# Changing an antibody Fv against a DUF4351 protein

The target was a DUF4351 domain-containing protein from Cyanophyceae.

Target sequence: MNLSQAYLEWEQQTELRGVEIGKEQERREIVENLLLARFGELDSQLAAIIPPILNLPATEYASLLLQFSSWSCEELLARFE

Starting Fv, with heavy (HC) and light (LC) chains each numbered sequentially: VH: QVQLVQSGAEVKKPGSSVKVSCKASGGTFSSQFISWVRQAPGQGLEWMGWILTFFSITNYAQKFQGRVIITADESSNTAYMELNSLKSEDTAVYYCAKNPKPSATEDVYTYGLVGYIWGQGTMVTVSS VL: DIVLTQTPLSLPVSLGDQASISCRSSQSVVYSSGNTYFHWYLQKPGQSPKLLIYKVSNLESGVPDRFSGSGSGTDFTLKISRVEAEDLGVYFCSQLNPKIYITFGAGTKLELK

In silico complex, binder last:
């Protein structure tokens, strides 16, 4: 399996998992747990960006989750204010 | 009903490793916090670490950093805790614990890390 | 690390007594969000711990209203207005630090006189 095929398979698996978790209640729980794990607590500023995150198109939602480790709190807040 | 069922008791020699399993049934496993807590005989509770499943994000108590490895297998709904370089002081009951699903009381889910649901415990005895 | 000091370590009671258990943290557990991630567990002999009270004063589902929790900052209290046999066991306080680590008090054994 070459690198391009491995990358595409990884990307498809991750995207499918994001879509399968994508019922609104499950999406909310995932985002809440991810923000909690990343930033230590879910304060009112972080809680306020959850609805806009949940309203992302599925592919953008999946892309955000794949890149969560690279986002700072300030970047996330600025993007979804 | 959500349940956490742990692997059976183990007897180990000093210097060896143990890997305890925690299988979740009856609920959502993916993207959930699973914590590991131990209790030495006659002692209190000691948090070892947690994993956020699916993303495999871990956090370990400073005391166990370098000796503990917490993992999860999504295909089997099972979390694992491996403790290396065992000493007699590691003799304890090891628990896994899971945060509940969101309920009408949002406050329970905002802390995300203190188990509402506990496994039955796994006795690990380290003796020569 | 945040150290939780429980008092007393042993609390002998008669059924029907009031009971009060204290837990003091080495530093404030009220965070910038205003949340206080302070909880109480009961462990009966041979059983796993069970959540009783979360975030200081909120009763977990199925916990009788004879239990109450209170406190702020560094000082927290669990009270039982009338002890019943099913309440006997070891009570642990716990806290969650914003850097997502957990510590527990040493426990208070509620036992018959």
């Amino acid at each position: 399996m070459n690198l391009s095929q491995a990358y595409l398979e990884w990307e498809q698996q991750t995207e499918l998992r994001g879509v399968e978790i994508g019922k609104e209640q499950e999406r909310r729980e995932i985002v809440e747990n991810l923000l909690l794990a990343r930033f230590g607590e879910l304060d009112s500023q972080l809680a306020a960006i959850i609805p806009p995150i949940l309203n992302l198109p599925a592919t953008e939602y999946a892309s955000l989750l794949l890149q969560f480790s690279s986002w700072s709190c300030e970047e996330l807040l600025a993007r979804f204010e | 009903q959500v349940q956490l069922v742990q692997s059976g008791a183990e007897v180990k020699k000093p210097g060896s490793s143990v890997k305890v399993s925690c299988k979740a049934s009856g609920g959502t496993f993916s993207s959930q916090f699973i914590s590991w807590v131990r209790q030495a005989p006659g002692q209190g509770l000691e948090w070892m670490g947690w994993i956020l499943t699916f993303f495999s994000i871990t956090n370990y108590a400073q005391k166990f950093q370098g000796r503990v490895i917490i993992t999860a297998d999504e295909s089997s709904n099972t979390a694992y805790m491996e403790l290396n370089s065992l000493k007699s002081e590691d003799t304890a009951v090891y628990y896994c614990a899971k945060n509940p699903k969101p309920s009408a009381t949002e406050d329970v889910y905002t802390y995300g890390l203190v188990g509402y649901i506990w496994g039955q415990g796994t006795m690990v005895t380290v003796s020569s | 690390d945040i150290v939780l000091t429980q008092t007393p370590l042993s609390l002998p009671v008669s059924l029907g007594d009031q009971a009060s258990i204290s837990c003091r943290s080495s530093q404030s557990v009220v965070y910038s969000s205003g949340n206080t991630y302070f909880h109480w567990y009961l462990q009966k002999p041979g059983q796993s711990p069970k959540l009783l009270i979360y975030k200081v004063s909120n009763l977990e589902s199925g916990v009788p209203d004879r239990f109450s929790g209170s406190g702020s900052g560094t000082d927290f209290t669990l009270k039982i207005s009338r002890v019943e046999a099913e309440d006997l066991g070891v009570y642990f306080c716990s806290q969650l630090n914003p850097k997502i680590y957990i510590t527990f008090g040493a426990g208070t054994k509620l036992e018959l006189k």

All structures and outcomes here were computed, and none was measured by experiment.

## 1. HC S31N + HC T110I + LC N97G

HC S31N + HC T110I + LC N97G was predicted to bind more loosely than the starting design. HC S31, in CDR-H1, had rested against target I30 and hydrogen-bonded through its backbone to target N33. HC T110 in CDR-H3 only grazed target L36, and LC N97 in CDR-L3 had no lasting contact. The variant could not be placed reliably on the target, and no single change could be blamed.

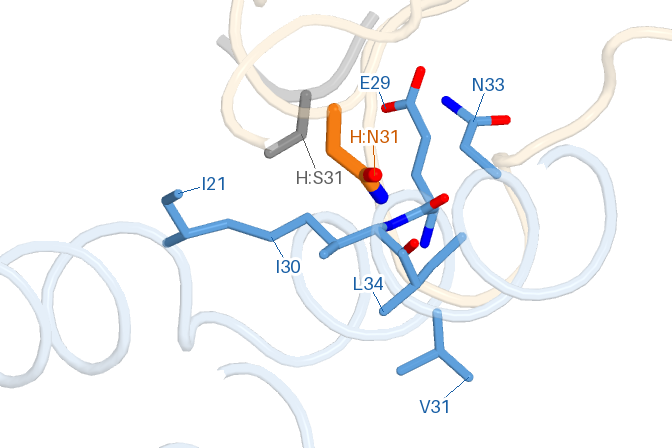
HC S31N overlaid on the earlier pose near target E29, I30 and N33, with the old side chain gray, the new one orange and target residues blue. In every panel, a dashed line is a polar contact in that particular model; some don't hold up in repeat predictions, and the text doesn't count them.

## 2. HC F33R

The HC F33R variant was predicted to bind less avidly than the working design, still the starting Fv. The CDR-H1 phenylalanine had lain against target N33 and A37, and with arginine no dependable binding arrangement emerged. A flat, nonpolar ring probably suited this stretch of helix better than a flexible, charged chain.

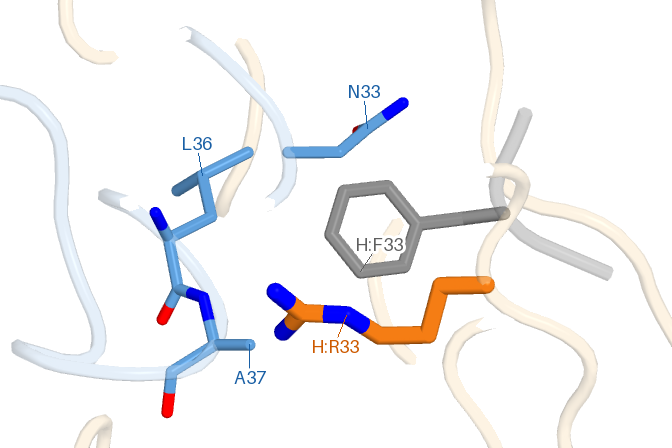
HC F33R with target N33, L36 and A37.

## 3. HC F33E + HC F54T + HC G112D

The model said HC F33E + HC F54T + HC G112D weakened the interface, and it left the pose uncertain. Of the original residues, only HC F33 had steady target contacts. Replacing its ring with a charge was again a plausible cause, although the changes at HC 54 in CDR-H2 and HC 112 in CDR-H3 could have contributed.

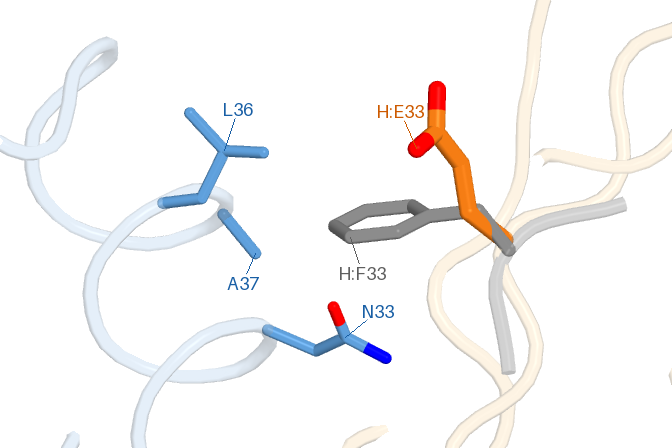
HC F33E overlaid on the earlier pose, with target N33, L36 and A37.

## 4. HC S31G + HC Y111F + LC S33A

For HC S31G + HC Y111F + LC S33A, predicted binding held about steady. Glycine at HC 31 lost the contact with target I30 but kept the hydrogen bond to target N33, which needed only backbone. In CDR-H3, HC F111 settled against target L36, which the tyrosine had merely brushed. LC 33, in CDR-L1, stayed at the fringe of target E41. The pose shifted, and the loss and gain may have cancelled. The working design was unchanged.

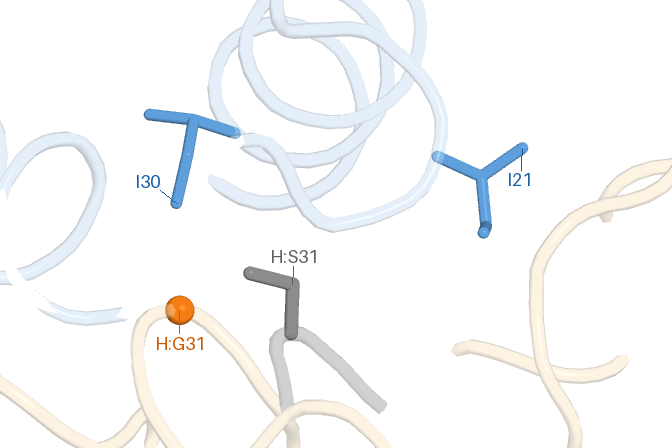
HC S31G with target I21 and I30.

## 5. HC S31R + HC L52A

With HC S31R + HC L52A, the Fv was expected to bind more weakly and had no well-defined pose. HC L52, in CDR-H2, had nestled against target N33, L34 and A37. Alanine may have left a hollow there, or arginine may have crowded the space beside target I30. This variant could not separate the two.

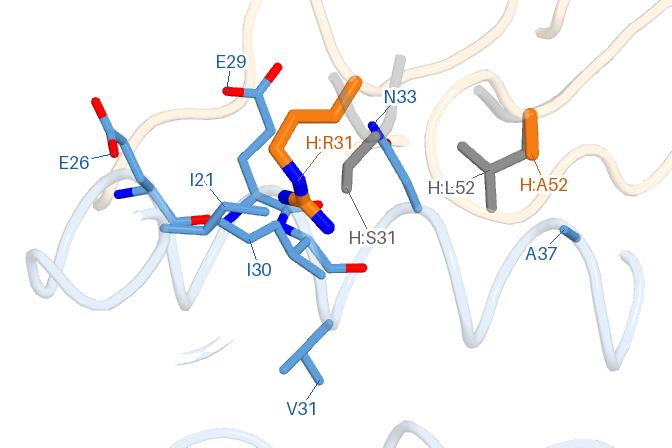
HC S31R + HC L52A overlaid on the earlier pose, with target I30, N33 and A37.

## 6. HC G112E

Following HC G112E, the modelled complex was about equally stable. Neither glycine nor glutamate held a contact, yet the pose moved. HC F54 and HC F55 reached target A6, and HC F55 also met target L3. Meanwhile, HC P102 left target E29 and LC S32 lost its hydrogen bond to target E41. The trade apparently came out even, and the change was not kept.

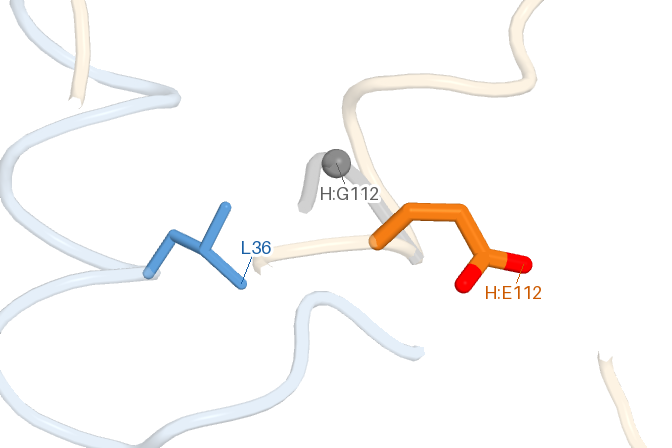
HC G112E with target L36.

## 7. HC S31T + HC L52F

HC S31T + HC L52F was probably looser than the working design, according to the model, which found no convincing pose. Both changes added bulk against the target helix, HC 31 beside I30 and HC 52 beside N33, L34 and A37. Together with variant 5, this suggested that leucine was a good size for HC 52, though HC 31 had changed both times too.

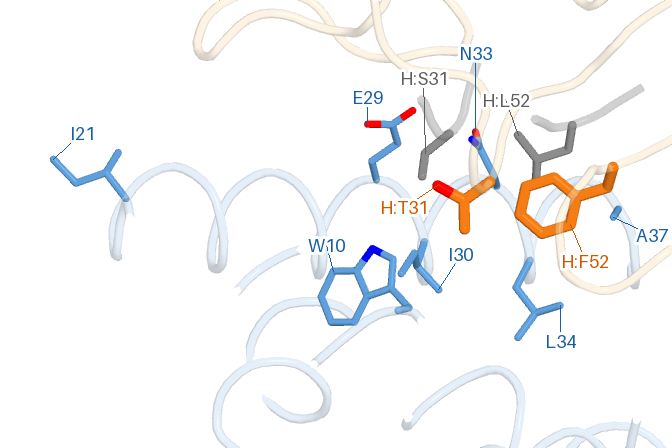
HC S31T + HC L52F with target I30, N33, L34 and A37.

## 8. LC I100L

The LC I100L variant was predicted to bind less avidly, and its placement became unreliable. This CDR-L3 isoleucine had no persistent target contact, so the contacts did not explain the result. Moving the side-chain branch away from the backbone may have altered the loop's shape.

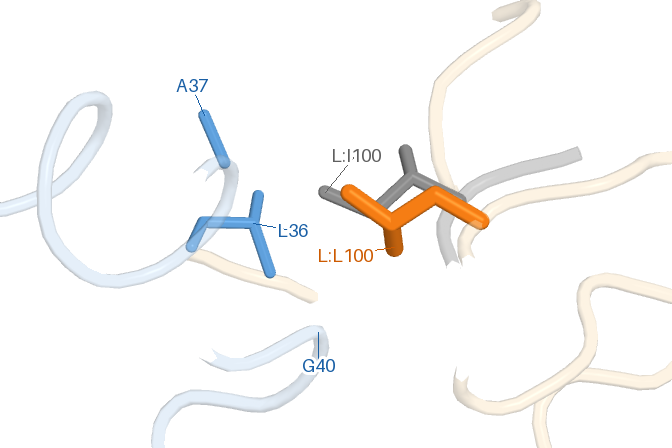
LC I100L with target L36, A37 and G40.

## 9. HC S31N + HC T105P + HC T110I

The model said HC S31N + HC T105P + HC T110I strengthened the interface, and this became the working design. HC N31 kept serine's contacts, while its longer amide side chain also leaned against target N33 and added a hydrogen bond to it. HC P105 and HC I110, both in CDR-H3, made no steady contact. As the pose shifted, HC Y109 met target L42, HC L52 left target L34, and HC Q32 and HC P102 let go of target E29.

Variant 1 had shared two of these changes, so the asparagine did not guarantee a gain. The proline may have helped by stiffening CDR-H3, LC N97G may have hurt earlier, or both.

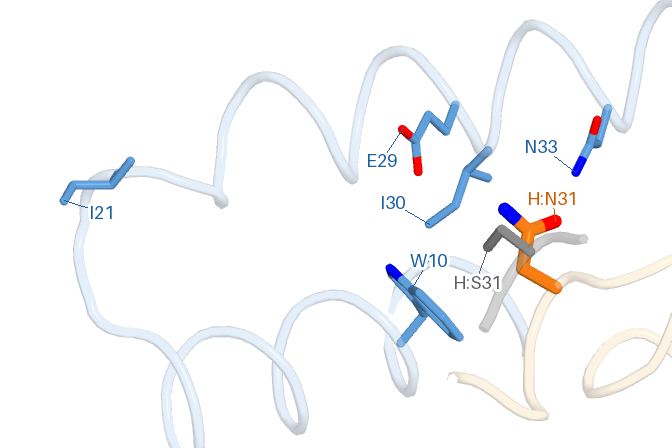
HC S31N with target E29, I30 and N33.

## 10. HC N31A + HC Y109I + HC G112M

For HC N31A + HC Y109I + HC G112M, predicted binding was lower than for the new working design. Alanine kept the contact with target I30 and the backbone bond to target N33, but lost the amide's interactions with that residue. HC I109 still touched target L42, while HC M112 gave up glycine's faint contact with target L36. The pose shifted, and HC L52 regained target L34. The missing amide was a likely cost, though it was not tested alone.

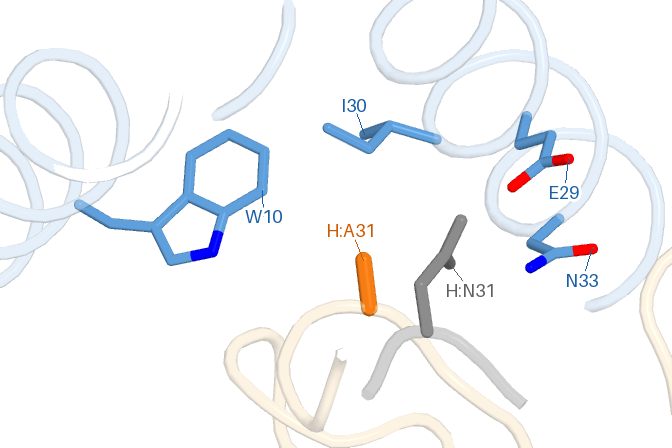
HC N31A with target E29, I30 and N33.

## 11. HC F55E + LC S33N

HC F55E + LC S33N was expected to bind far more weakly, with no trustworthy pose. HC F55, in CDR-H2, had covered a nonpolar patch formed by target L3, A6, I30 and L34, a poor setting for a carboxylate. LC S33 had hydrogen-bonded to target E41 and sat against target D43, where asparagine may have fitted less well. Either change could have done the damage.

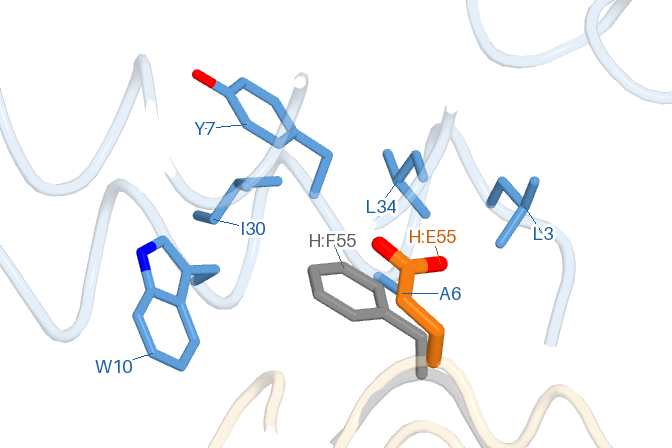
HC F55E overlaid on the earlier pose, with target L3, A6, I30 and L34.

## 12. HC F33I

Following HC F33I, the modelled complex was much less stable and its arrangement unresolved. In the working design, the ring spanned target N33, L36 and A37. Isoleucine is also nonpolar, so hydrophobicity alone seemed insufficient: the site probably needed the reach and flat face of phenylalanine.

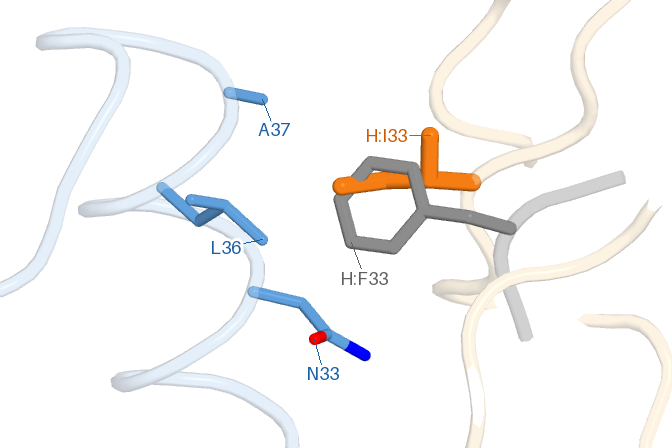
HC F33I with target N33, L36 and A37.

## 13. LC Y31E + LC Y37F + LC P98H

LC Y31E + LC Y37F + LC P98H was predicted to be far looser, and the model could not settle on a pose. In CDR-L1, LC Y37 had pressed against target E41 and LC Y31 had skimmed it. LC P98, in CDR-L3, lightly touched target F39, G40 and E41. Charge repulsion, a lost hydroxyl and a reshaped loop were all possible causes.

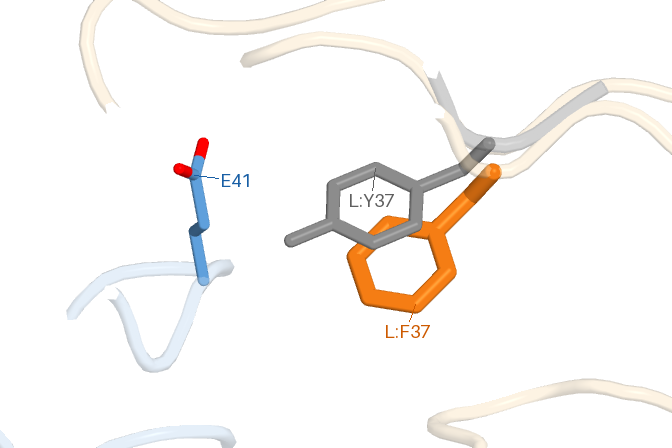
LC Y37F overlaid on the earlier pose, with target E41.

## 14. HC Y111K

The HC Y111K variant was predicted to bind more avidly, and it became the working design. The tyrosine had rested on target L36, whereas the lysine held no steady contact. The gains appeared in the other chain, where LC Y31 closed onto target E41 and LC N35 hydrogen-bonded to it. Removing the ring may have let CDR-L1 sit closer. A positive charge might also suit this acidic part of the target, although no salt bridge appeared.

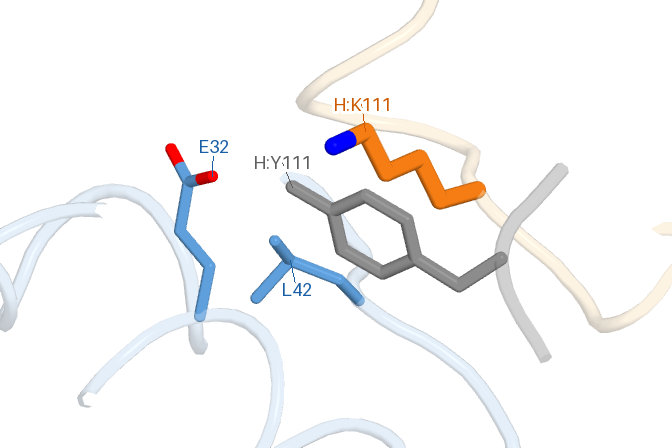
HC Y111K, with the old binder overlaid on the new pose, near target E32 and L42.

## 15. HC N31D + HC F33W + LC S33F

The model said HC N31D + HC F33W + LC S33F greatly weakened the interface, leaving no credible pose. HC N31 had hydrogen-bonded to target N33 and the backbone of target E29, and aspartate lacks its donor group. Tryptophan may have overfilled the site at target N33, L36 and A37. Phenylalanine at LC 33 could not reproduce serine's hydrogen bond to target E41. Their separate costs remained unknown.

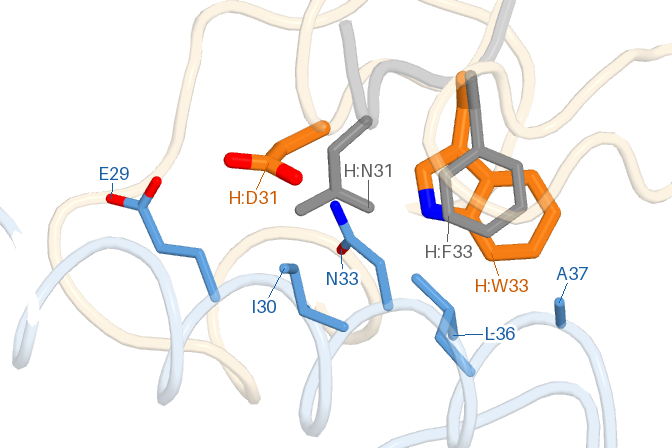
HC N31D + HC F33W overlaid on the earlier pose, with target E29, I30, N33, L36 and A37.

## 16. HC G115I + LC Y31F

For HC G115I + LC Y31F, predicted binding was much higher, and both changes were carried forward. LC F31 kept the contact with target E41 and added target G40, perhaps fitting closer without the hydroxyl. HC 115, in CDR-H3, had no steady contact before or after, but HC V108 now met target E32 and HC L113 met target G40. Isoleucine may have braced the loop, though neither change could be credited alone.

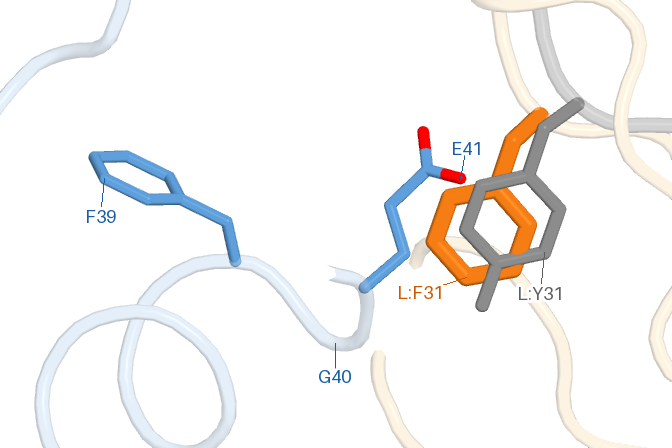
LC Y31F with target F39, G40 and E41.

## 17. HC L52P + HC G112Q + LC N35Q

HC L52P + HC G112Q + LC N35Q was expected to bind far more weakly, and its position on the target was uncertain. HC L52 had touched target N33, and proline could have distorted CDR-H2. Glutamine's extra length at LC 35 may have spoiled the hydrogen bond to target E41. HC G112 had only grazed target L36, and its part was unclear.

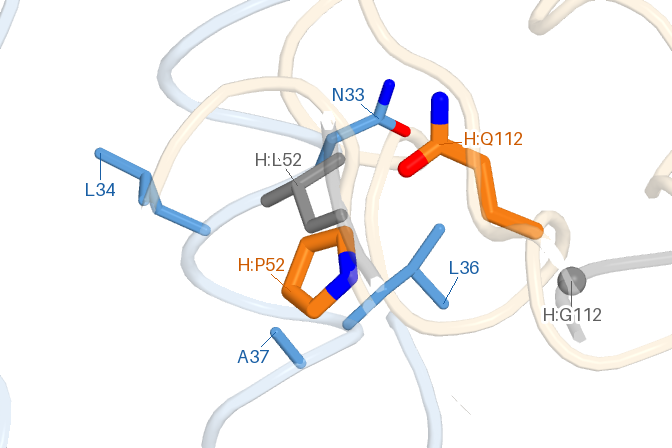
HC L52P + HC G112Q overlaid on the earlier pose, with target N33, L34, L36 and A37.

## The final design

Variant 16 was the best overall, with a confidently modelled interface and predicted binding far stronger than at the start. It carried HC S31N + HC T105P + HC T110I + HC Y111K + HC G115I + LC Y31F.

Final sequence: VH: QVQLVQSGAEVKKPGSSVKVSCKASGGTFSNQFISWVRQAPGQGLEWMGWILTFFSITNYAQKFQGRVIITADESSNTAYMELNSLKSEDTAVYYCAKNPKPSAPEDVYIKGLVIYIWGQGTMVTVSS VL: DIVLTQTPLSLPVSLGDQASISCRSSQSVVFSSGNTYFHWYLQKPGQSPKLLIYKVSNLESGVPDRFSGSGSGTDFTLKISRVEAEDLGVYFCSQLNPKIYITFGAGTKLELK

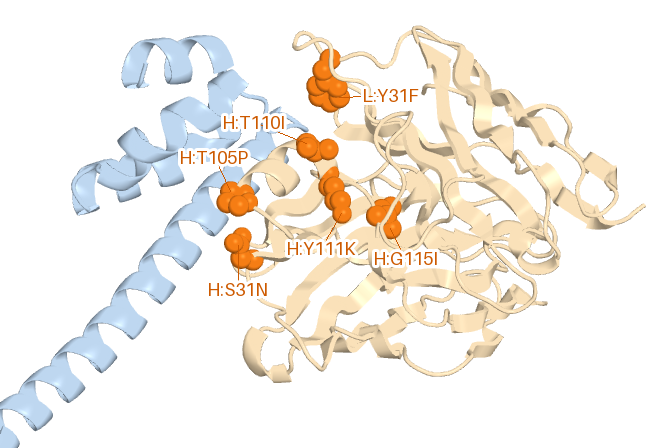
The final complex, with the target pale blue, the binder pale orange and the side chains that differ from the start as orange spheres.

## What this target wants

Along the target helix from E29 to A37, the predictions favored close nonpolar packing with a polar anchor. HC 31 suited an amide able to hydrogen-bond to target N33 and the backbone of target E29. HC 33 needed phenylalanine over target N33, L36 and A37. The nonpolar CDR-H2 residues completed this face: HC W50 on target A37, HC L52 on target N33, HC F55 on target I30 and L34, and HC I57 on target F68.

Around target F39 to D43, the predictions favored neutral hydrogen-bond donors at LC S33, N35 and Y37, all engaging target E41. Beside them, LC F31, LC I100 and HC L113 enclosed target G40, and HC Y109 rested on target L42. Lysine was preferred to tyrosine at HC 111 despite making no lasting contact.

The clearest changes to avoid were arginine or isoleucine at HC 33 and leucine at LC 100, each of which lowered predicted binding by itself. On weaker evidence from combined changes, the predictions also disfavored acidic residues at HC 31, HC 33, HC 55 and LC 31, replacing HC L52, and enlarging LC S33 or LC N35.